Client: The site on this DUF1653 domain-containing protein from Katanobacteria is made of loops that mix acidic, basic and greasy side chains. How can a nanobody suit all three at once?

The target sequence is MSHTSQEELQSRIHDACQRVDVSATYFHYKDIDRLKPYKIVSIALDEATEEVCVVYQAQYGERLTWIRTVQDFCSNVEVENVELARFSR

The starting nanobody is QVQLVESGGALVQPGGSLRLSCAASGFTSPIDIMRWYRQAPGKEREWVAGMNVVIGIKSYEDSVKGRFTISRDDARNTVYLQMNSLKPEDTAVYYCNVEARGDYWGQGTQVTVSS

A model of the two together, with the target as the first chain:
Amino acid sequence: MSHTSQEELQSRIHDACQRVDVSATYFHYKDIDRLKPYKIVSIALDEATEEVCVVYQAQYGERLTWIRTVQDFCSNVEVENVELARFSR
Amino acid sequence: QVQLVESGGALVQPGGSLRLSCAASGFTSPIDIMRWYRQAPGKEREWVAGMNVVIGIKSYEDSVKGRFTISRDDARNTVYLQMNSLKPEDTAVYYCNVEARGDYWGQGTQVTVSS
């Protein structure tokens, strides 16, 4: 069983904050007209996996709050042979 | 019963202007997003402009940027599309779309731009 130090966990959070602008509004790649924005609520650690996650909230509909790993949030997707950011500013 | 009724469509010359209106009635839940679509003969319906009324973001298809403006009058529950510098390519039936707790469409209003 490996045990991640608090220093390493804090470093992962710091790195995540360099990749995700917590003050910015983000849009999902399927939101073609960019009318369904998300705000960043926080960067957090998943207690079970120790992965850094993005907590974000829809600014439309039921205003649901969602979570993804930073890696997944910041990943790219391929649509019709074009690579797009999964979420973009 | 929810209704969206478009008006303002007309025949205009290239370079002219029109203001389309969409009167909304019967909504019992907050409106989140208001959009305009258009459909030219033989073409698929395409998105033109939209507005998120919660945070005030407006968005436009590239070919209408700088010429069209979407707006809303909350007091009259009415959505507008101000269309300036009209071109023959803008000829279409224009549809109002409202996203709330469902997806609602008007009947459409014809805009014809012809010399």

Consultant: It needs complementary charges, nonpolar surface and partners for the exposed backbone. All structures and binding outcomes here are computed, not measured. Numbering is sequential along each chain, not an antibody scheme.

The binder's D32, R35, E99 and R101 form salt bridges with the target's R63, D33, K36 and E62, respectively. Binder I33, W47, I55 and I57 supply packing, while D32, N52 and S59 hydrogen-bond to target backbone.

Client: Which binds more tightly, G50W/K58Y/R101K or the starting sequence?

Consultant: The starting sequence, by a wide predicted margin. In CDR2, G50 and K58 only graze target L35, while R101 in CDR3 pairs with target E62. The variant has no reliable pose. Tryptophan may crowd the interface, but the three mutations cannot be separated.

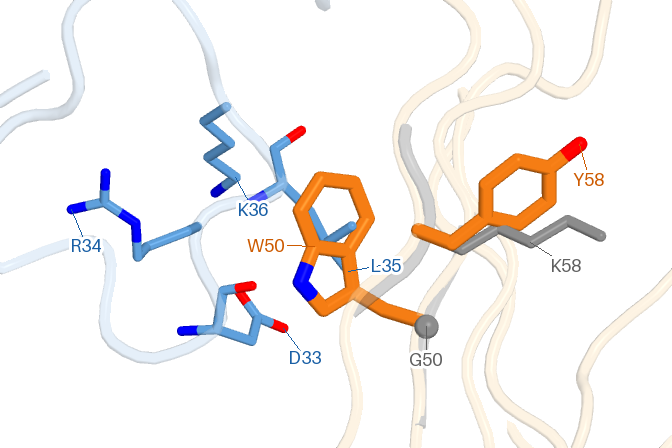
G50W/K58Y overlaid on the parent's pose near target D33, L35 and K36, with old side chains gray, new ones orange and target residues blue. Throughout, dashed lines are the polar contacts of just the one model drawn; the text goes by what most predictions agree on, which may be fewer bonds.

Client: Does N52M make the binder stick better?

Consultant: No, predicted binding is far worse. N52 in CDR2 hydrogen-bonds to the backbone of target L35 and Q59. Methionine's side chain cannot replace those bonds, which probably explains why no convincing complex emerges.

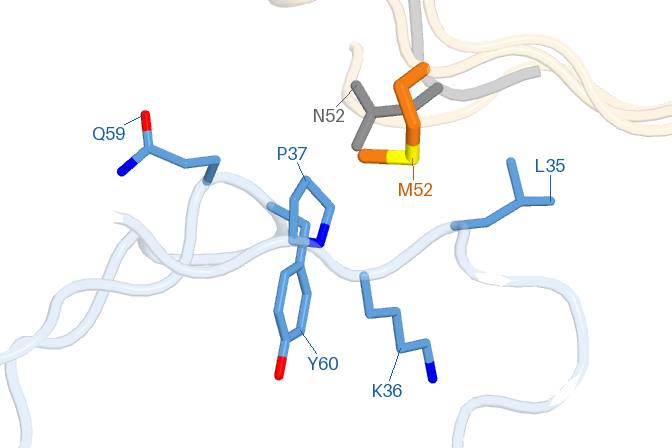
N52M beside target L35, P37 and Q59.

Client: After V54G, is the target bound more or less avidly?

Consultant: More avidly, the predictions suggest. This CDR2 position only brushes target R63 with either residue, but binder D32 gains packing against target Y60. Glycine may let the loop settle more comfortably. This design becomes the parent sequence, on which further mutations are made.

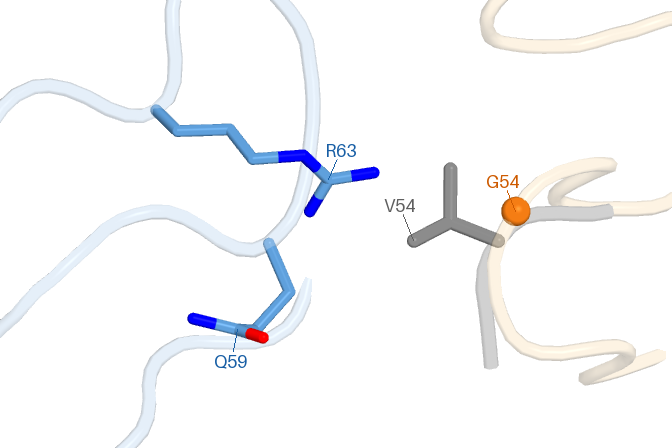
V54G with target Q59 and R63.

Client: Up, down or flat: binding after I33Y?

Consultant: Sharply down, as modelled. I33 in CDR1 rests against target L35 and K36, and with tyrosine the binder finds no dependable placement. The ring is plausibly too large for that space.

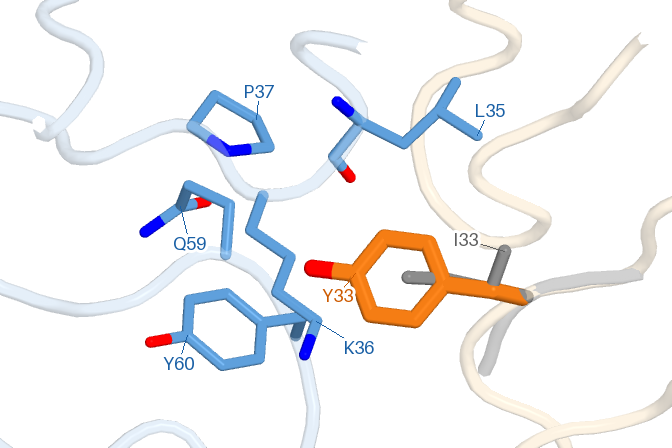
I33Y overlaid on the parent's pose near target L35 and K36.

Client: Does D32G/I57H/S59N hold the target more firmly than the parent sequence?

Consultant: No, less firmly in the prediction. Glycine at 32 in CDR1 gives up the packing on target Y60 and the backbone bond to G61. In CDR2, histidine at 57 loses target P37 and hardly reaches L35. Asparagine at 59 keeps the bond to target D33's backbone but loses the L35 packing. Any of these losses could contribute.

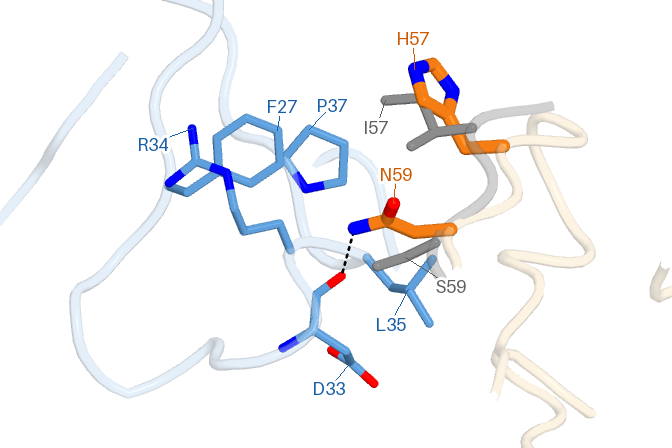
S59N/I57H near target D33, L35 and P37.

Client: Between N52A/G54I/R101E and the parent sequence, which binds more tightly?

Consultant: The parent is predicted to, by far. Alanine at 52 trades the backbone hydrogen bonds for packing on target L35 and P37, and isoleucine at 54 only skims target Q59, Y60 and R63. Glutamate at 101 replaces a salt bridge with like charge beside target E62. New packing of binder I57 on target F27 apparently cannot compensate.

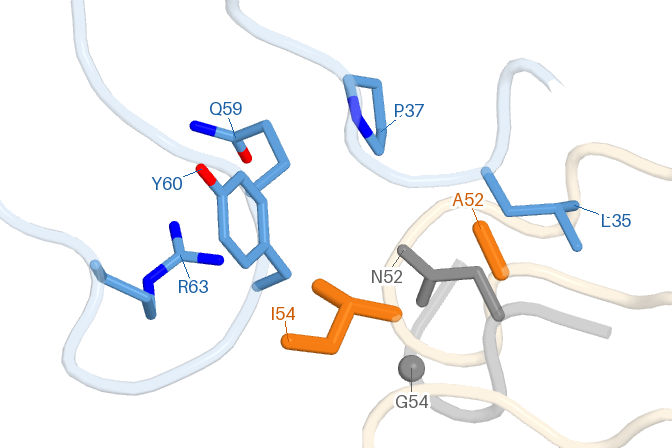
N52A/G54I near target L35, P37, Q59, Y60 and R63.

Client: Would D32V/E99V/R101N improve binding?

Consultant: No, expected binding falls steeply, with no trustworthy pose. The mutations remove the side chain bonded to target G61 and both CDR3 charges, which pair with target K36 and E62. Losing so many polar partners is a likely cause, though individual shares are unknown.

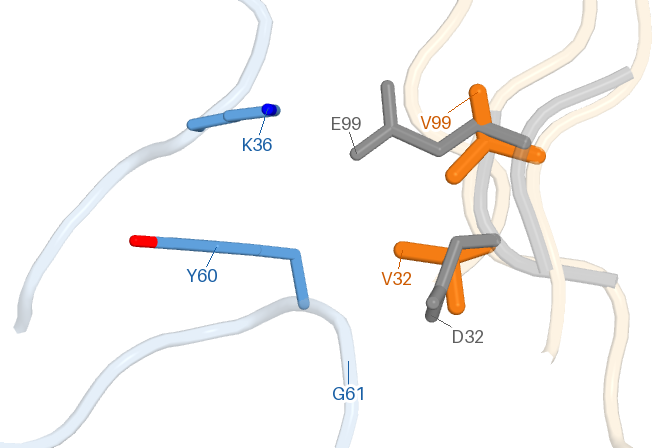
D32V/E99V overlaid on the parent's pose near target K36, Y60 and G61.

Client: Is binding more or less avid with N52T?

Consultant: Less avid, by prediction. Threonine keeps the hydrogen bond to target L35 but loses the one to Q59. Binder R35 gains packing on target L35, while binder D32 loses it on Y60. Asparagine's longer amide seems better able to bridge both stretches of backbone.

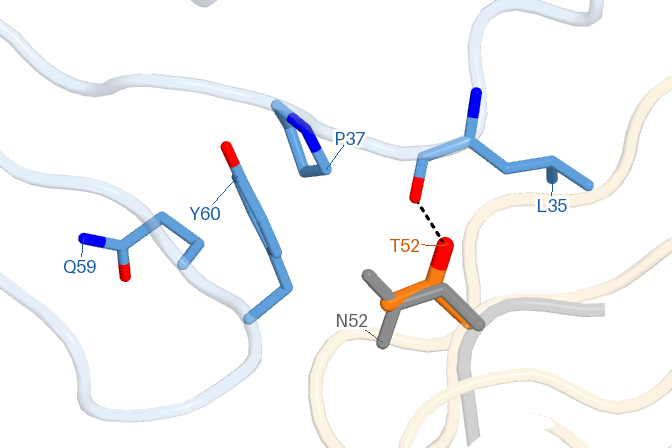
N52T with target L35, Q59 and Y60.

Client: And I33D: up, down or flat?

Consultant: Far down, in the computation. The packing on target L35 and K36 gives way to an unresolved pose. A nearby lysine might seem to invite an acid, but this spot probably needs hydrocarbon, and burying a carboxylate is costly.

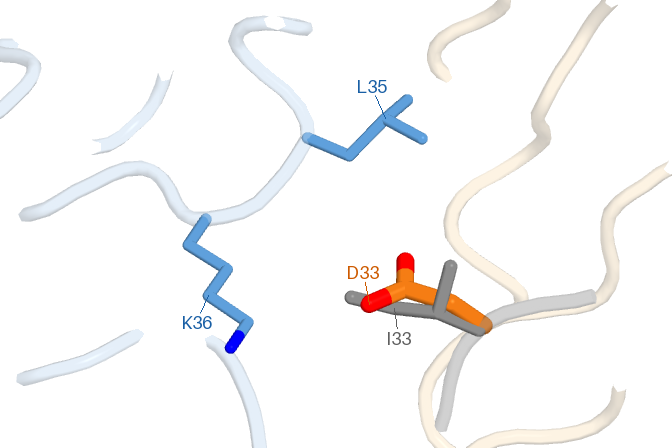
I33D overlaid on the parent's pose near target L35 and K36.

Client: Is the target held more firmly with G54I/S59L/R101T?

Consultant: No, much less firmly as modelled, and no pose is credible. Leucine lacks the hydroxyl that S59 can offer target D33's backbone, threonine cannot form the salt bridge to target E62, and isoleucine adds bulk near target R63. The blame cannot be divided among them.

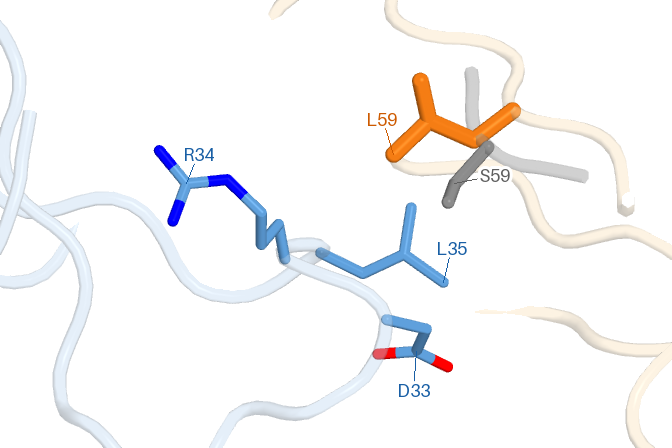
S59L near target D33, R34 and L35.

Client: Which is the tighter binder, R35E/S59A/E99Y or the parent sequence?

Consultant: Predictions strongly favor the parent; the variant has no settled placement. Binder R35 in CDR1 sits close to target K36, so an acid could relieve repulsion, but it would also face target D33, the arginine's salt-bridge partner. The design also removes the S59 hydroxyl and E99's charge pairing with target K36.

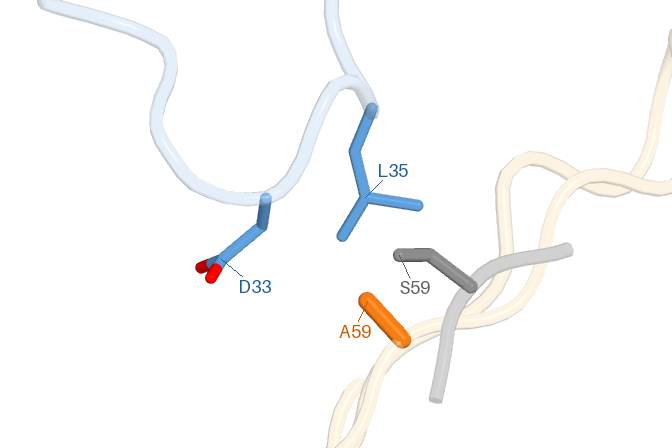
S59A beside target D33 and L35.

Client: Does D32I help the binder stick?

Consultant: No, it greatly weakens predicted binding and leaves the pose uncertain. Binder D32 both packs on target Y60 and hydrogen-bonds to G61's backbone. Isoleucine offers nonpolar surface but no side-chain hydrogen bond, suggesting that grease alone is insufficient.

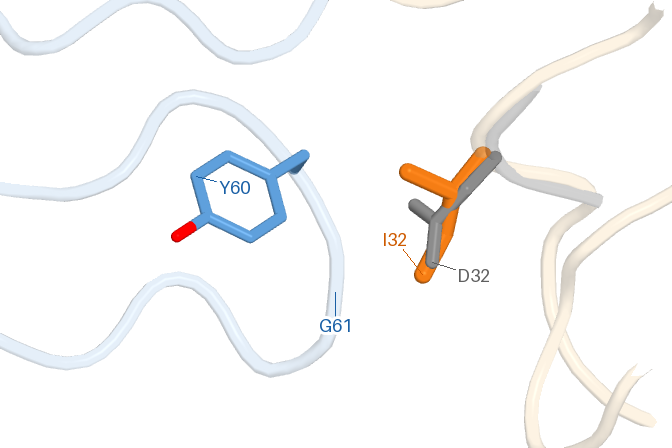
D32I overlaid on the parent's pose near target Y60 and G61.

Client: With D32W, is binding more or less avid?

Consultant: Much less avid, the modelling indicates, again without a reliable pose. Tryptophan might in principle stack on target Y60, but it is bulky and cannot accept a hydrogen bond from G61 as aspartate can.

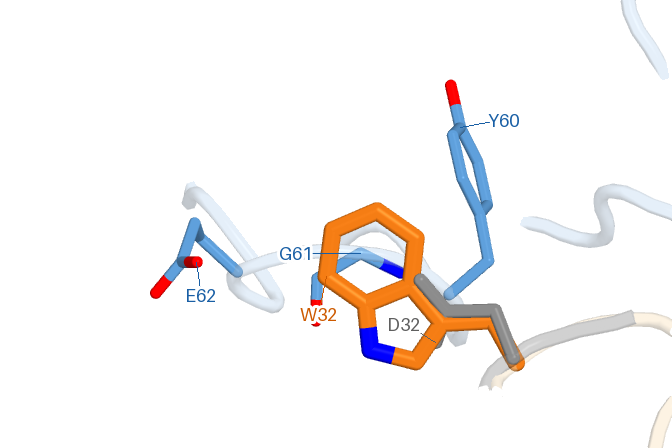
D32W overlaid on the parent's pose near target Y60, G61 and E62.

Client: Does I57L send binding up, down or neither?

Consultant: Up, by prediction. Both residues pack on target L35 and P37, so the contacts do not explain the gain. Leucine's branching may simply fit this nonpolar patch better. I57L joins V54G in the parent sequence.

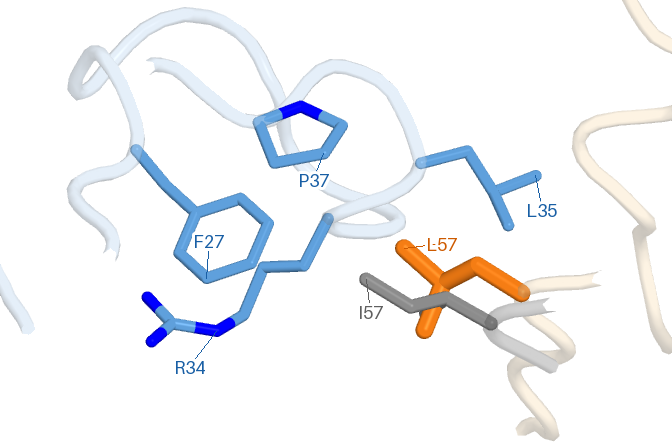
I57L against target F27, L35 and P37.

Client: Does N52D/L57M/E99D give a firmer hold?

Consultant: No, the predicted hold is far weaker, with no convincing complex. The mutations look conservative, but aspartate at 52 cannot donate hydrogen bonds to target backbone as asparagine can. Aspartate at 99 has less reach toward target K36, and methionine reshapes the contact with L35 and P37. None is tested alone.

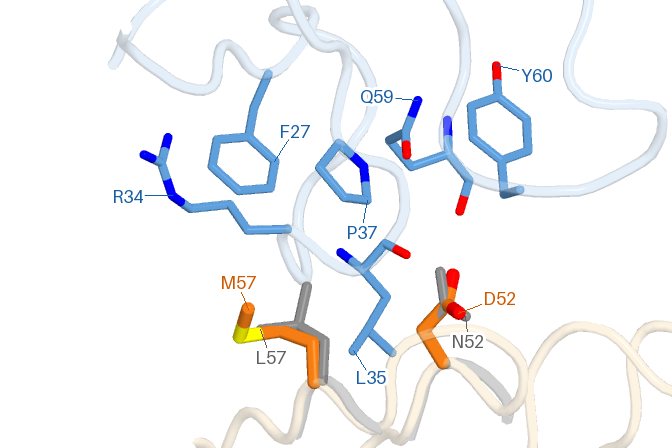
N52D/L57M overlaid on the parent's pose near target L35, P37 and Q59.

Client: Compare G54V/I55V/L57M with the parent sequence: which binds more tightly?

Consultant: The parent, by a large computed margin. Valine at 54 packs on target R63, but binder D32 loses its packing on target Y60. The shorter valine at 55 in CDR2 hardly reaches target P37, and methionine at 57 keeps P37 but exchanges L35 for F27. The result fits the earlier preference for glycine at 54, although all three may matter.

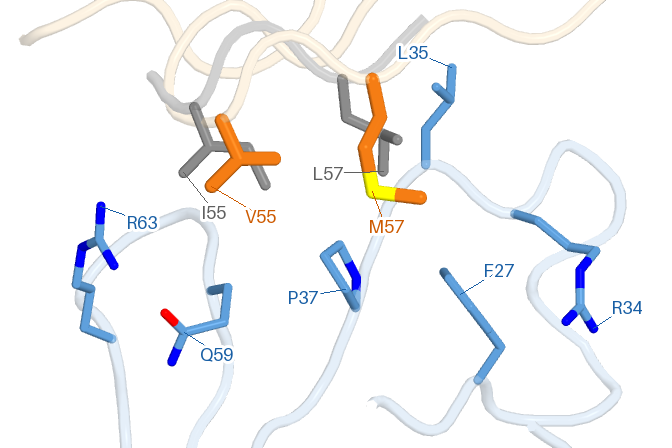
L57M/I55V near target F27, L35, P37 and Q59.

Client: Does M34V/M51L/D103T make the binder stick better?

Consultant: Yes, predicted binding improves, though the contacts do not show why. Positions 34 in CDR1 and 103 in CDR3 make no lasting target contact before or after, and 51 in CDR2 still only grazes target L35. An indirect effect on loop shape is possible. All three enter the parent sequence, with none individually credited.

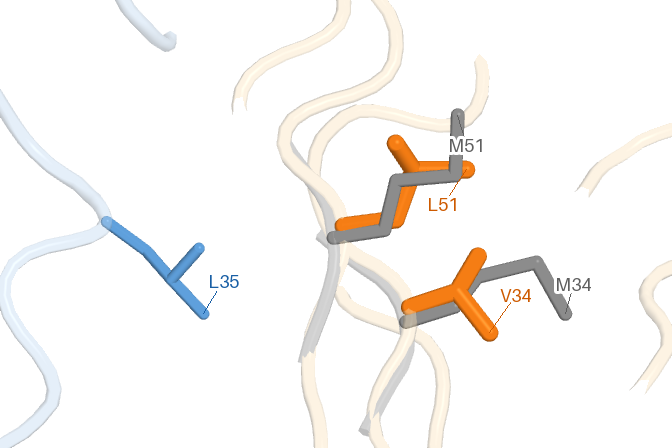
M51L/M34V with target L35.

Client: More or less avid after D32H/I33V/N52T?

Consultant: Less avid, as predicted. Histidine at 32 packs on target Y60 and G61 but loses the backbone bond, and threonine again misses target Q59. Valine at 33 preserves the packing on target L35 and K36. Binder P30 gains contact with target G61 and E62, and framework W47 hydrogen-bonds to target D33, yet these apparently do not offset the losses.

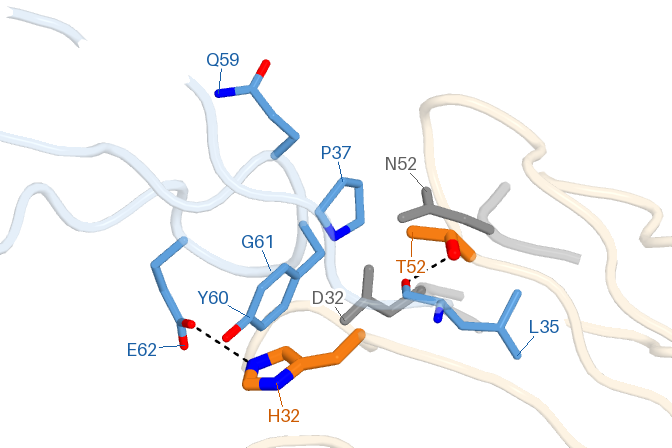
N52T/D32H near target L35, Q59, Y60 and G61.

Client: Which design comes out best overall?

Consultant: M34V/M51L/V54G/I57L/D103T. Its predicted binding is far better than the starting sequence's, although the modelled interface is only moderately certain.

Its sequence is QVQLVESGGALVQPGGSLRLSCAASGFTSPIDIVRWYRQAPGKEREWVAGLNVGIGLKSYEDSVKGRFTISRDDARNTVYLQMNSLKPEDTAVYYCNVEARGTYWGQGTQVTVSS

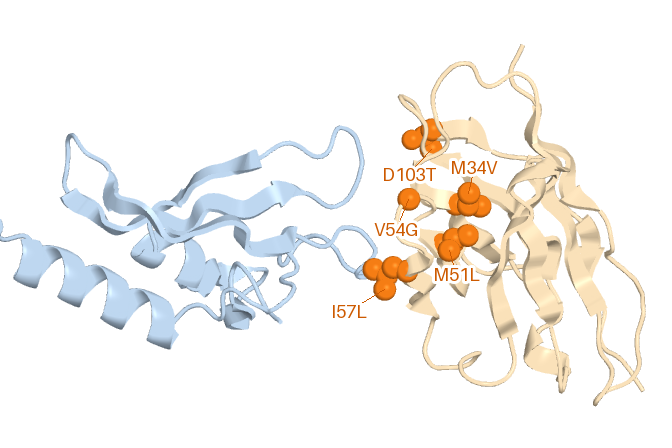
The whole final complex, with the target pale blue, the binder pale orange and side chains that differ from the start as orange spheres.

Client: What does this target want from a binder?

Consultant: The predictions favor compact polar side chains facing its backbone: binder D32 for target G61, N52 for L35 and Q59, and S59 for D33. Single mutations support D32 and N52 most directly.

They favor medium-sized aliphatic residues around target L35, K36 and P37, namely binder I33, I55 and L57, with flexible glycine at 54 and W47 against target D33. Binder R35, E99 and R101 keep their salt bridges to target D33, K36 and E62, although those positions are only ever changed alongside others.

The predictions argue against nonpolar replacements at 32 or 52, tyrosine or aspartate at 33 and, less certainly, bulk at 54 or loss of the charge pairs. The favored designs preserve the polar anchors and adjust the shape around them.